# Tuning a nanobody against an Oligoflexus nucleotidyltransferase

The target is a nucleotidyltransferase family protein from Oligoflexus: MAIKISFDAQQLQEFCEEQKVKRLALFGSVLRDDFSPNSDIDVLVEFEEGQTPSLLWWPDMLERLSKIFGGRKVDLVTLKSLNPRLKPIVLAEAVNQYVQKR

The starting nanobody, numbered sequentially along its chain: QVQLVESGGGLVQAGGSLRLSCAASGRTSLLYPMGWFRQAPGKEREFVAAINLLDGSTYYADSVKGRFTISRDNAKNTVYLQMNSLKPEDTAVYYCAASKNWFDDNSHEALYSYWGQGTQVTVSS

Predicted complex (target, then binder):
């Protein structure tokens, strides 16, 4: 699926490296024709083992991601915290934007 | 993409009861916790209660345990907060909140991506 938004891939890479992100993907409406100027950006993230950021940093991460995605609201979902009934559906549609080299 | 609308707030005497409703609309299929926060004048917003929409488990702030009950109607995409034995200190704007993430501690407001506009509850002494 093609993503329906442009963003600065270098800034995303720097964010992921700083936050110890193993994988970051987009899913939801940003992949579909019903994506609109008012749509949120659904982001799926997986952090390195033991590197999940404190919830105190969650607002800062959301703000940084929002700036990267053109000021849009980001709905950040971790793979570990995702509803397990929906996990296969989300993983099947998600499109990687960053995968950590290893 | 998810909208939350509260209703049921109002003025009530101490010892009385109110029931708040929060209806979710839009792309609700990914929602996991829904819950309630409240903010009294001059205070920070604090957790009240949450319910896991998948399995129905409930969580409460200590200050409301035994007096408030959170429940859900998944067919209507609605959660309810039954507030009994109300006290003047329960006076606040009550906000419905929702998230796509379930964490070990779902009482922190930063976890919630979707918020209602709030409904006023006033408990007179």
């Amino acid at each position: 699926m093609a993503i329906k938004i442009s963003f600065d891939a270098q800034q995303l890479q720097e964010f992921c490296e700083e936050q110890k992100v193993k994988r970051l993907a987009l899913f939801g409406s940003v992949l579909r024709d019903d994506f609109s100027p008012n749509s949120d950006i659904d982001v799926l993230v997986e952090f390195e083992e033991g590197q999940t950021p404190s919830l105190l940093w969650w607002p800062d991460m959301l703000e940084r991601l929002s700036k990267i995605f053109g000021g849009r609201k980001v709905d950040l979902v971790t793979l570990k915290s995702l509803n397990p009934r929906l996990k296969p559906i989300v993983l099947a549609e998600a499109v990687n934007q960053y995968v950590q080299k290893r | 993409q998810v909208q939350l609308v509260e209703s049921g707030g109002g003025l009530v005497q101490a010892g009385g009861s109110l029931r708040l409703s929060c209806a979710a609309s839009g792309r609700t299929s990914l929602l996991y916790p829904m819950g309630w926060f409240r903010q009294a004048p001059g205070k920070e917003r604090e957790f009240v209660a949450a319910i896991n929409l998948l399995d129905g488990s409930t969580y409460y702030a200590d200050s409301v345990k035994g007096r408030f009950t959170i429940s859900r109607d998944n067919a209507k995409n609605t959660v309810y907060l039954q507030m009994n034995s109300l006290k003047p200190e329960d006076t606040a704007v009550y906000y419905c909140a929702a998230s796509k993430n379930w964490f070990d501690d779902n009482s922190h407001e930063a976890l919630y991506s979707y918020w209602g506009q709030g409904t006023q509850v006033t408990v007179s002494s």

Every structure and every effect on binding described here comes from computer prediction, with nothing measured in the lab.

1. What does S113G do in the nanobody's CDR3? The modelled interface holds about steady, and the starting design remains the running best. The serine hydrogen-bonds to the target's D75 and, through its backbone, to K73. Glycine keeps only the backbone bond, while the binder's L54 gains a contact with the target's N83. The serine hydroxyl appears dispensable.

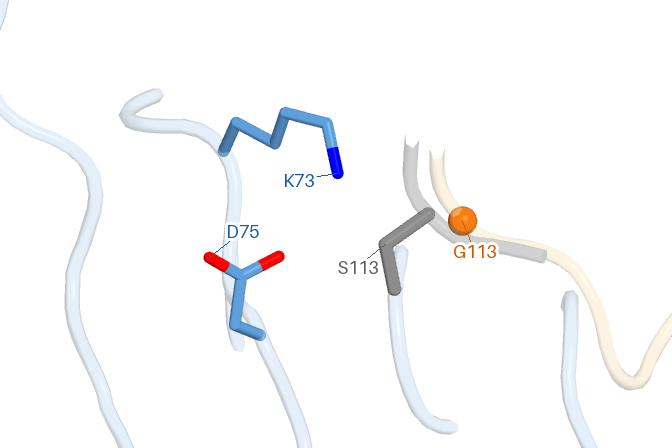
S113G beside the target's K73 and D75, with the old side chain in gray, the new one in orange and target residues in blue. Each close-up shows one of several predicted models, with close polar atoms joined by dashes; the text counts only contacts that most of the models share.

2. How does S113W fare at the same spot? The modelled interface deteriorates, and the serine stays. With tryptophan there is no reliable placement to compare with serine's bonds to the target's K73 and D75. The large ring may simply lack room.

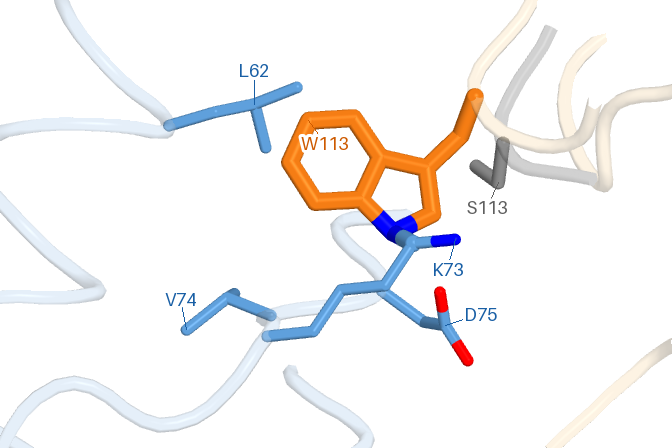
S113W with the target's L62, K73, V74 and D75.

3. Does L30I, in CDR1, make a difference? It improves the modelled interface and becomes the running best. Isoleucine lies against the target's L86, as leucine did, but the backbones of binder residues 30, 31 and 100 now hydrogen-bond to the target's N83, and the binder's K100 also reaches L86. The binder's Y114 lets go of the target's D75, and its N101 loses a bond to T78. Branching closer to the backbone may settle the loop against N83.

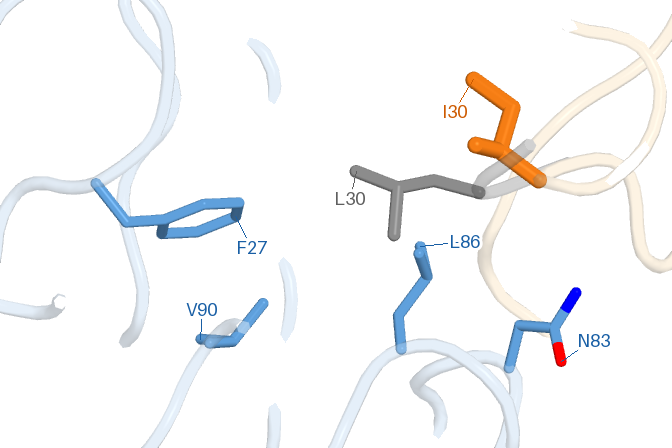
L30I with the target's F27, N83, L86 and V90.

4. What comes of A110W in CDR3? Here the modelled interface improves, so the mutation joins the running best. Alanine touches only the target's P59, whereas tryptophan spreads across L56, W58 and P59. A broad ring probably covers nonpolar helical surface that a methyl group leaves exposed.

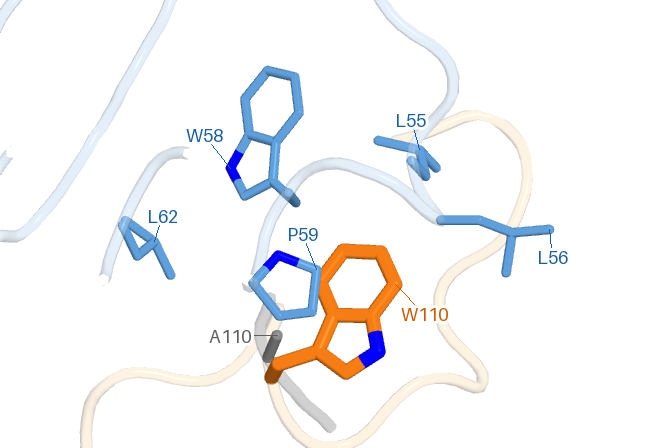
A110W with the target's L55, L56, W58, P59 and L62.

5. And W110V? Valine makes the modelled interface deteriorate, and tryptophan is kept. Contact with the target's L56 and W58 disappears, leaving just P59, as with alanine. Being hydrophobic seems insufficient here without the reach to span the patch.

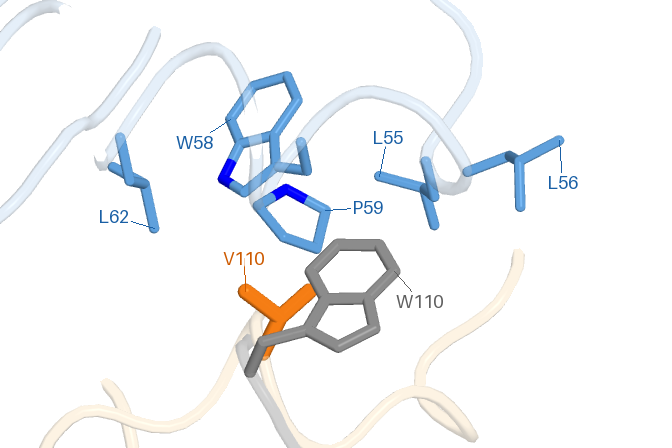
W110V with the target's L55, L56, W58, P59 and L62.

6. How does CDR1 respond to I30R? The modelled interface deteriorates, leaving isoleucine in place. Arginine still touches the target's L86, adds F27 and forms a salt bridge with E93. However, binder residues 30 and 100 lose their backbone bonds to N83, and the binder's K100 slips off L82 and L86. An exposed salt bridge is probably poor compensation for that close fit.

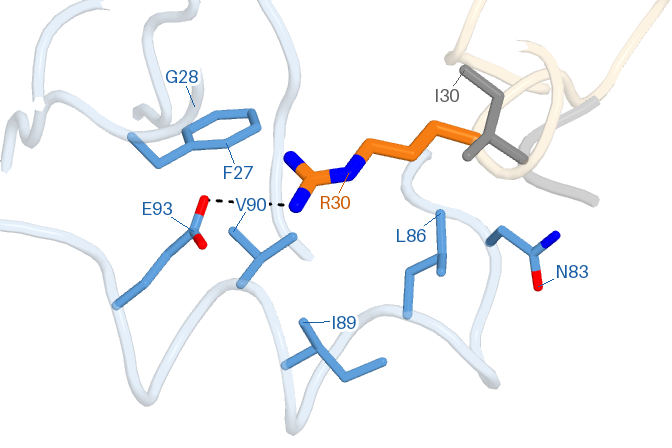
I30R with the target's F27, G28, N83, L86, I89, V90 and E93.

7. What about Y32D, further along CDR1? The result is a deterioration in the modelled interface, so the running best is unchanged. Tyrosine rests on the target's L82, N83 and P84, while aspartate reaches only N83. The binder's I30 also loses its backbone bond to N83. A short, charged side chain looks ill suited to replacing a ring that lies against leucine and proline.

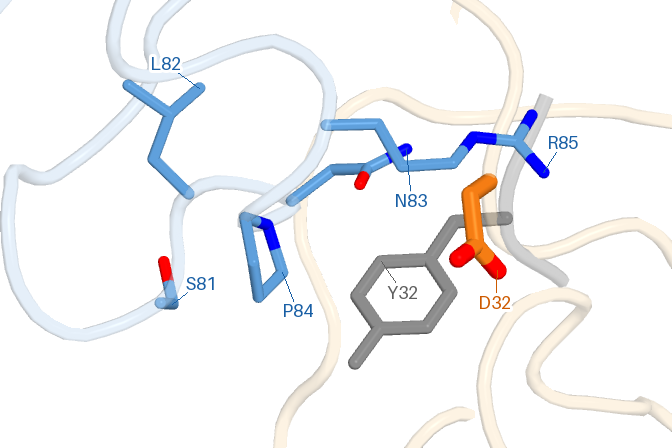
Y32D with the target's S81, L82, N83, P84 and R85.

8. Next door, what is the effect of L31A? The modelled interface deteriorates sharply, and the mutation is dropped. Leucine's only contact is a backbone bond to the target's N83, yet alanine holds no lasting contact at all. The binder's I30 loses its own bond to N83, and Y32 comes away from the target's L82 and P84. The leucine side chain may support the shape of CDR1, and with it the neighbours' contacts.

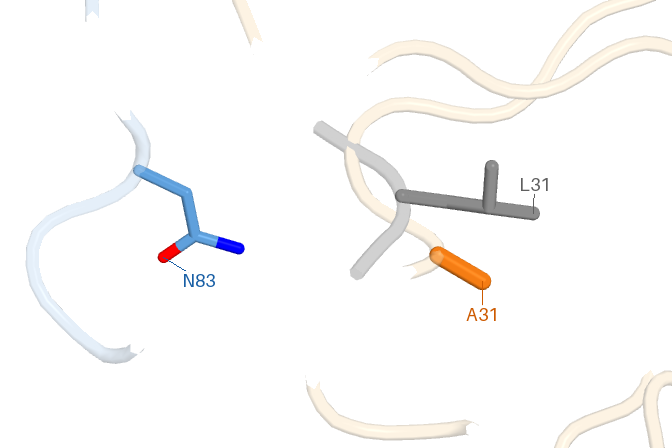
L31A with the target's N83.

9. Does S29Q, also in CDR1, change anything? The modelled interface is much the same, and the serine is retained. Both side chains only graze the target's N83 and R85, so the longer glutamine seems to find nothing more to hold.

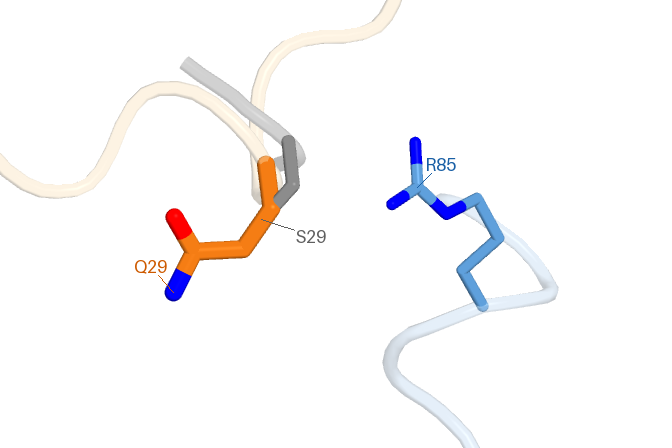
S29Q with the target's R85.

10. Back in CDR3, how does W110Y compare? It leaves the modelled interface about level, and the running best keeps tryptophan. Tyrosine still covers the target's W58 and P59, trading contact with L56 for a hydrogen bond to the L55 backbone. The binder's N101 loses its bond to the target's L76. Set beside alanine and valine, this suggests that either large aromatic ring can serve.

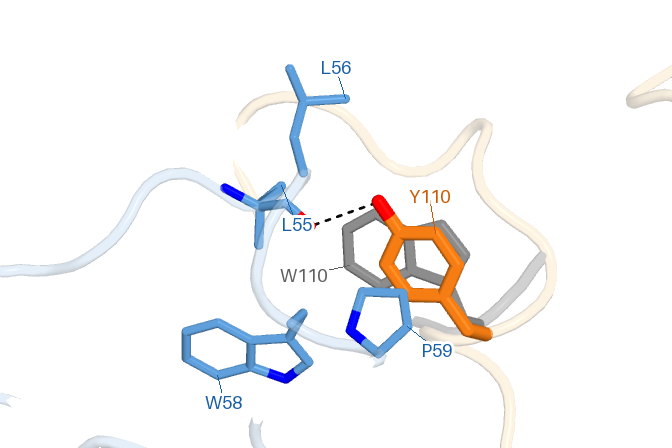
W110Y with the target's L55, L56, W58 and P59.

11. What follows from L111I, one residue along? A steep deterioration of the modelled interface follows, and leucine stays. It sits against the target's L55 and W58, whereas the isoleucine variant cannot be placed with confidence. The two residues are isomers, so shape or backbone preference may be responsible, though there are no dependable contacts to confirm it.

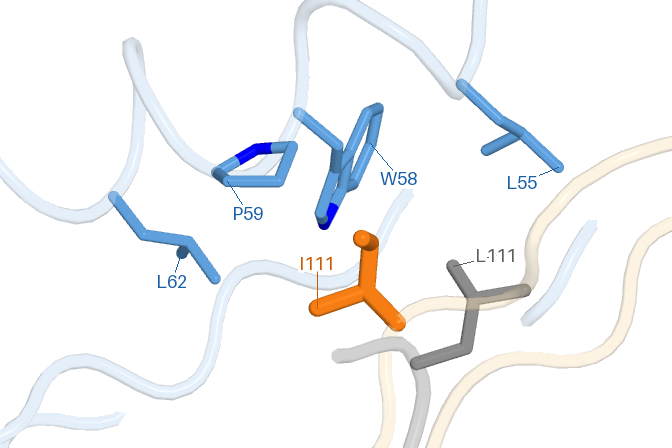
L111I with the target's L55, W58, P59 and L62.

12. How does W102S play out in CDR3? The modelled interface improves, giving a new running best. Both residues make the same backbone-to-backbone hydrogen bond with the target's S81, so the big ring had no evident job at the interface. The binder's W110 now reaches the target's L62, although L111 leaves L55 and W58, and S113 loses its bond to K73. Shedding bulk may let the loop settle differently, but these mixed changes do not clearly explain the gain.

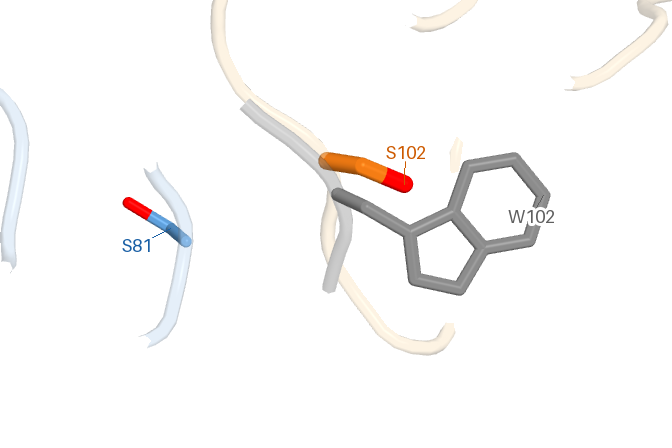
W102S with the target's S81.

13. What happens with Y32H in CDR1? The modelled interface deteriorates heavily, so tyrosine is kept. Like aspartate, histidine touches the target's N83 but misses L82 and P84, and the binder's K100 loses contact with the target's F27. This smaller, more polar ring apparently cannot cover the same surface.

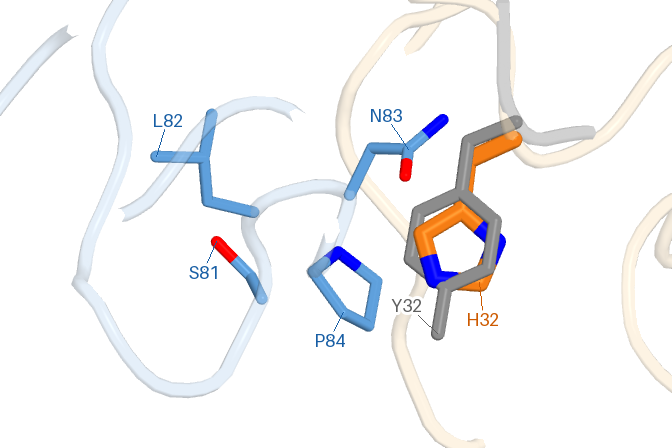
Y32H with the target's S81, L82, N83 and P84.

14. Where does S29L lead? To a large deterioration in the modelled interface, and it is not carried forward. In the current running best, the serine backbone hydrogen-bonds to the target's N83. Leucine gives up that bond and leans on R85, while the binder's K100 again loses the target's F27. These shifts alone hardly account for so large a drop.

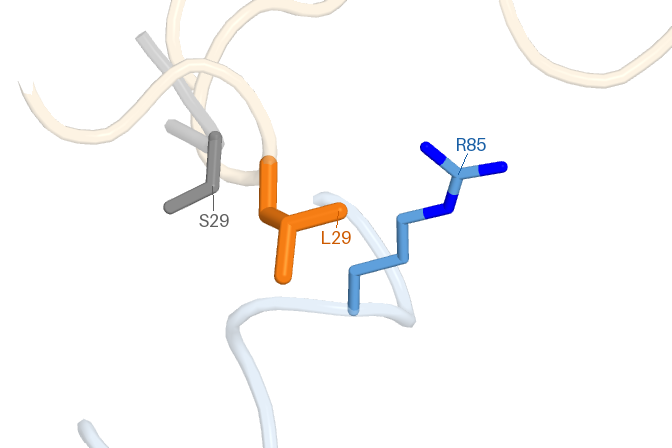
S29L with the target's R85.

15. What does CDR3 make of S113P? The modelled interface is essentially unchanged, and serine stays. Proline exchanges the hydrogen bond to the target's D75 for a backbone bond to K73. As with glycine, a compact residue seems to manage without the hydroxyl.

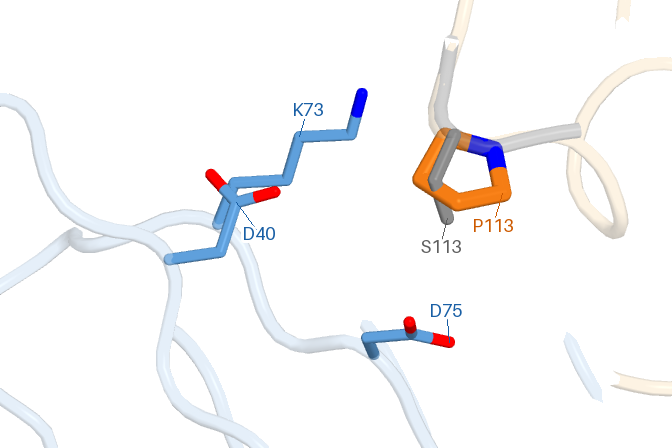
S113P with the target's D40, K73 and D75.

16. How does K100Y work out in CDR3? The modelled interface improves, and this design takes over as the running best. Lysine forms salt bridges with the target's D42 and D75 and lies along F27, L82 and L86. Tyrosine keeps those nonpolar contacts and the backbone bond to N83, adds packing against D75 and V77, and hydrogen-bonds to D42. The binder's S29 loses its bond to N83. Despite the two acids, this site seems to prefer a space-filling ring with a polar tip to a positive charge.

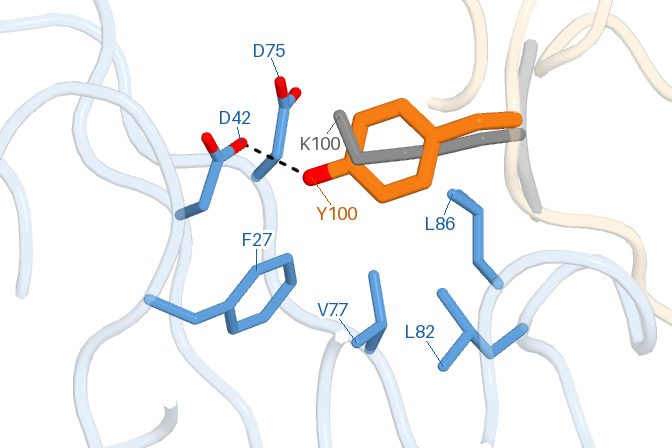
K100Y with the target's F27, D42, D75, V77, L82 and L86.

17. Does Y32F matter in CDR1? The modelled interface barely moves, so the running best retains tyrosine. Phenylalanine sits on the same target residues, L82, N83 and P84. Together with aspartate and histidine, this points to the six-membered ring as the useful part, with the hydroxyl optional.

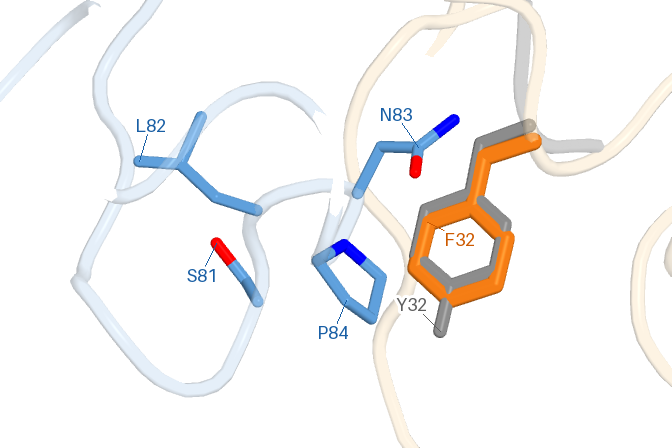
Y32F with the target's S81, L82, N83 and P84.

18. What is the outcome of N101A in CDR3? It brings an improvement in the modelled interface and is carried forward. Asparagine hydrogen-bonds to the target's S81 and the backbone of L76. Alanine forfeits both bonds but stays snug against V77 and S81, and the binder's Y112 gains a backbone bond to the target's K73. The amide's bonds may not have repaid the cost of pulling it out of water.

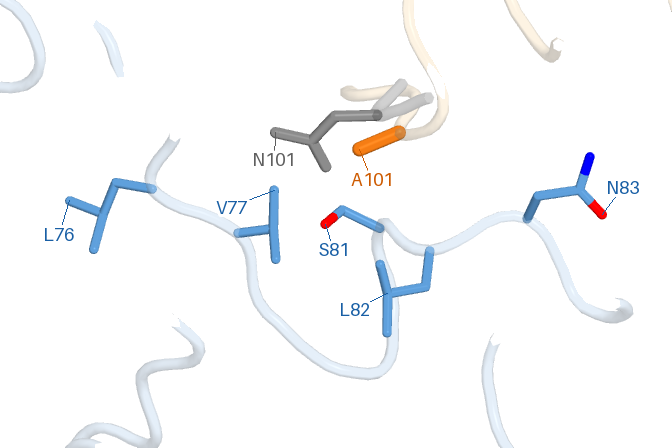
N101A with the target's L76, V77, S81, L82 and N83.

19. And what of S29Y in CDR1? The modelled interface stays about where it was, and the running best stands. Serine's backbone bond, by now to the target's R85, gives way to one from tyrosine to N83. Since glutamine and tyrosine are both tolerated, size alone cannot explain the result with leucine.

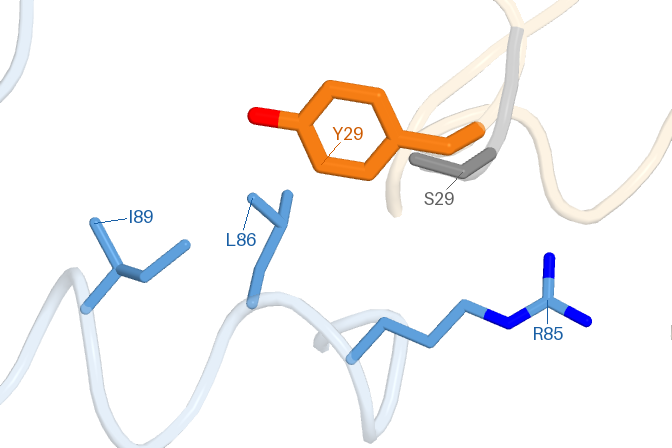
S29Y with the target's R85, L86 and I89.

The best design overall comes from round 18 and carries L30I/K100Y/N101A/W102S/A110W. Its modelled interface is confidently predicted and greatly improved over the start.

Its sequence is: QVQLVESGGGLVQAGGSLRLSCAASGRTSILYPMGWFRQAPGKEREFVAAINLLDGSTYYADSVKGRFTISRDNAKNTVYLQMNSLKPEDTAVYYCAASYASFDDNSHEWLYSYWGQGTQVTVSS

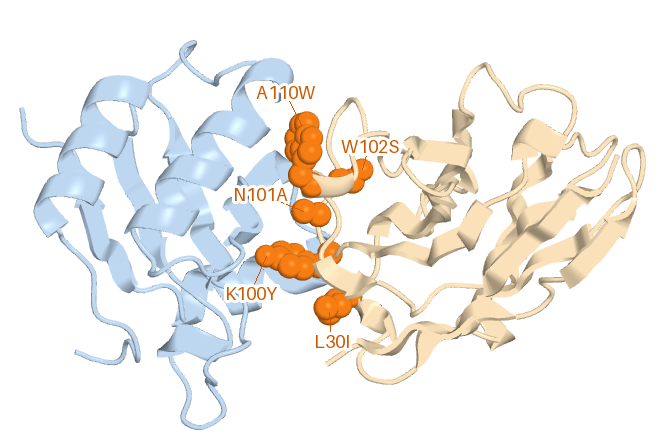
The final complex, with the target in pale blue, the nanobody in pale orange and the side chains that differ from the start as orange spheres.

So what does this target want from a binder? The predictions favor aromatic rings on its nonpolar patches, supported by backbone hydrogen bonds to its S81 and N83. At binder position 100, they favor tyrosine, filling the site lined by the target's F27, V77, L82 and L86 while bonding to D42. Position 110 suits tryptophan or tyrosine over the target's helix around W58 and P59, where the binder's F103 also rests. Position 32 suits tyrosine or phenylalanine against the target's L82, N83 and P84.

Around those rings, the predictions favor isoleucine at binder position 30, leucine at 31 and 111, and small residues at 101, 102 and 113. They disfavor arginine at 30, alanine at 31, aspartate or histidine at 32, small side chains at 110, isoleucine at 111 and tryptophan at 113. Position 29 accepts serine, glutamine or tyrosine, but leucine is best avoided. In these models, a close fit generally counts for more than an extra salt bridge or side-chain hydrogen bond.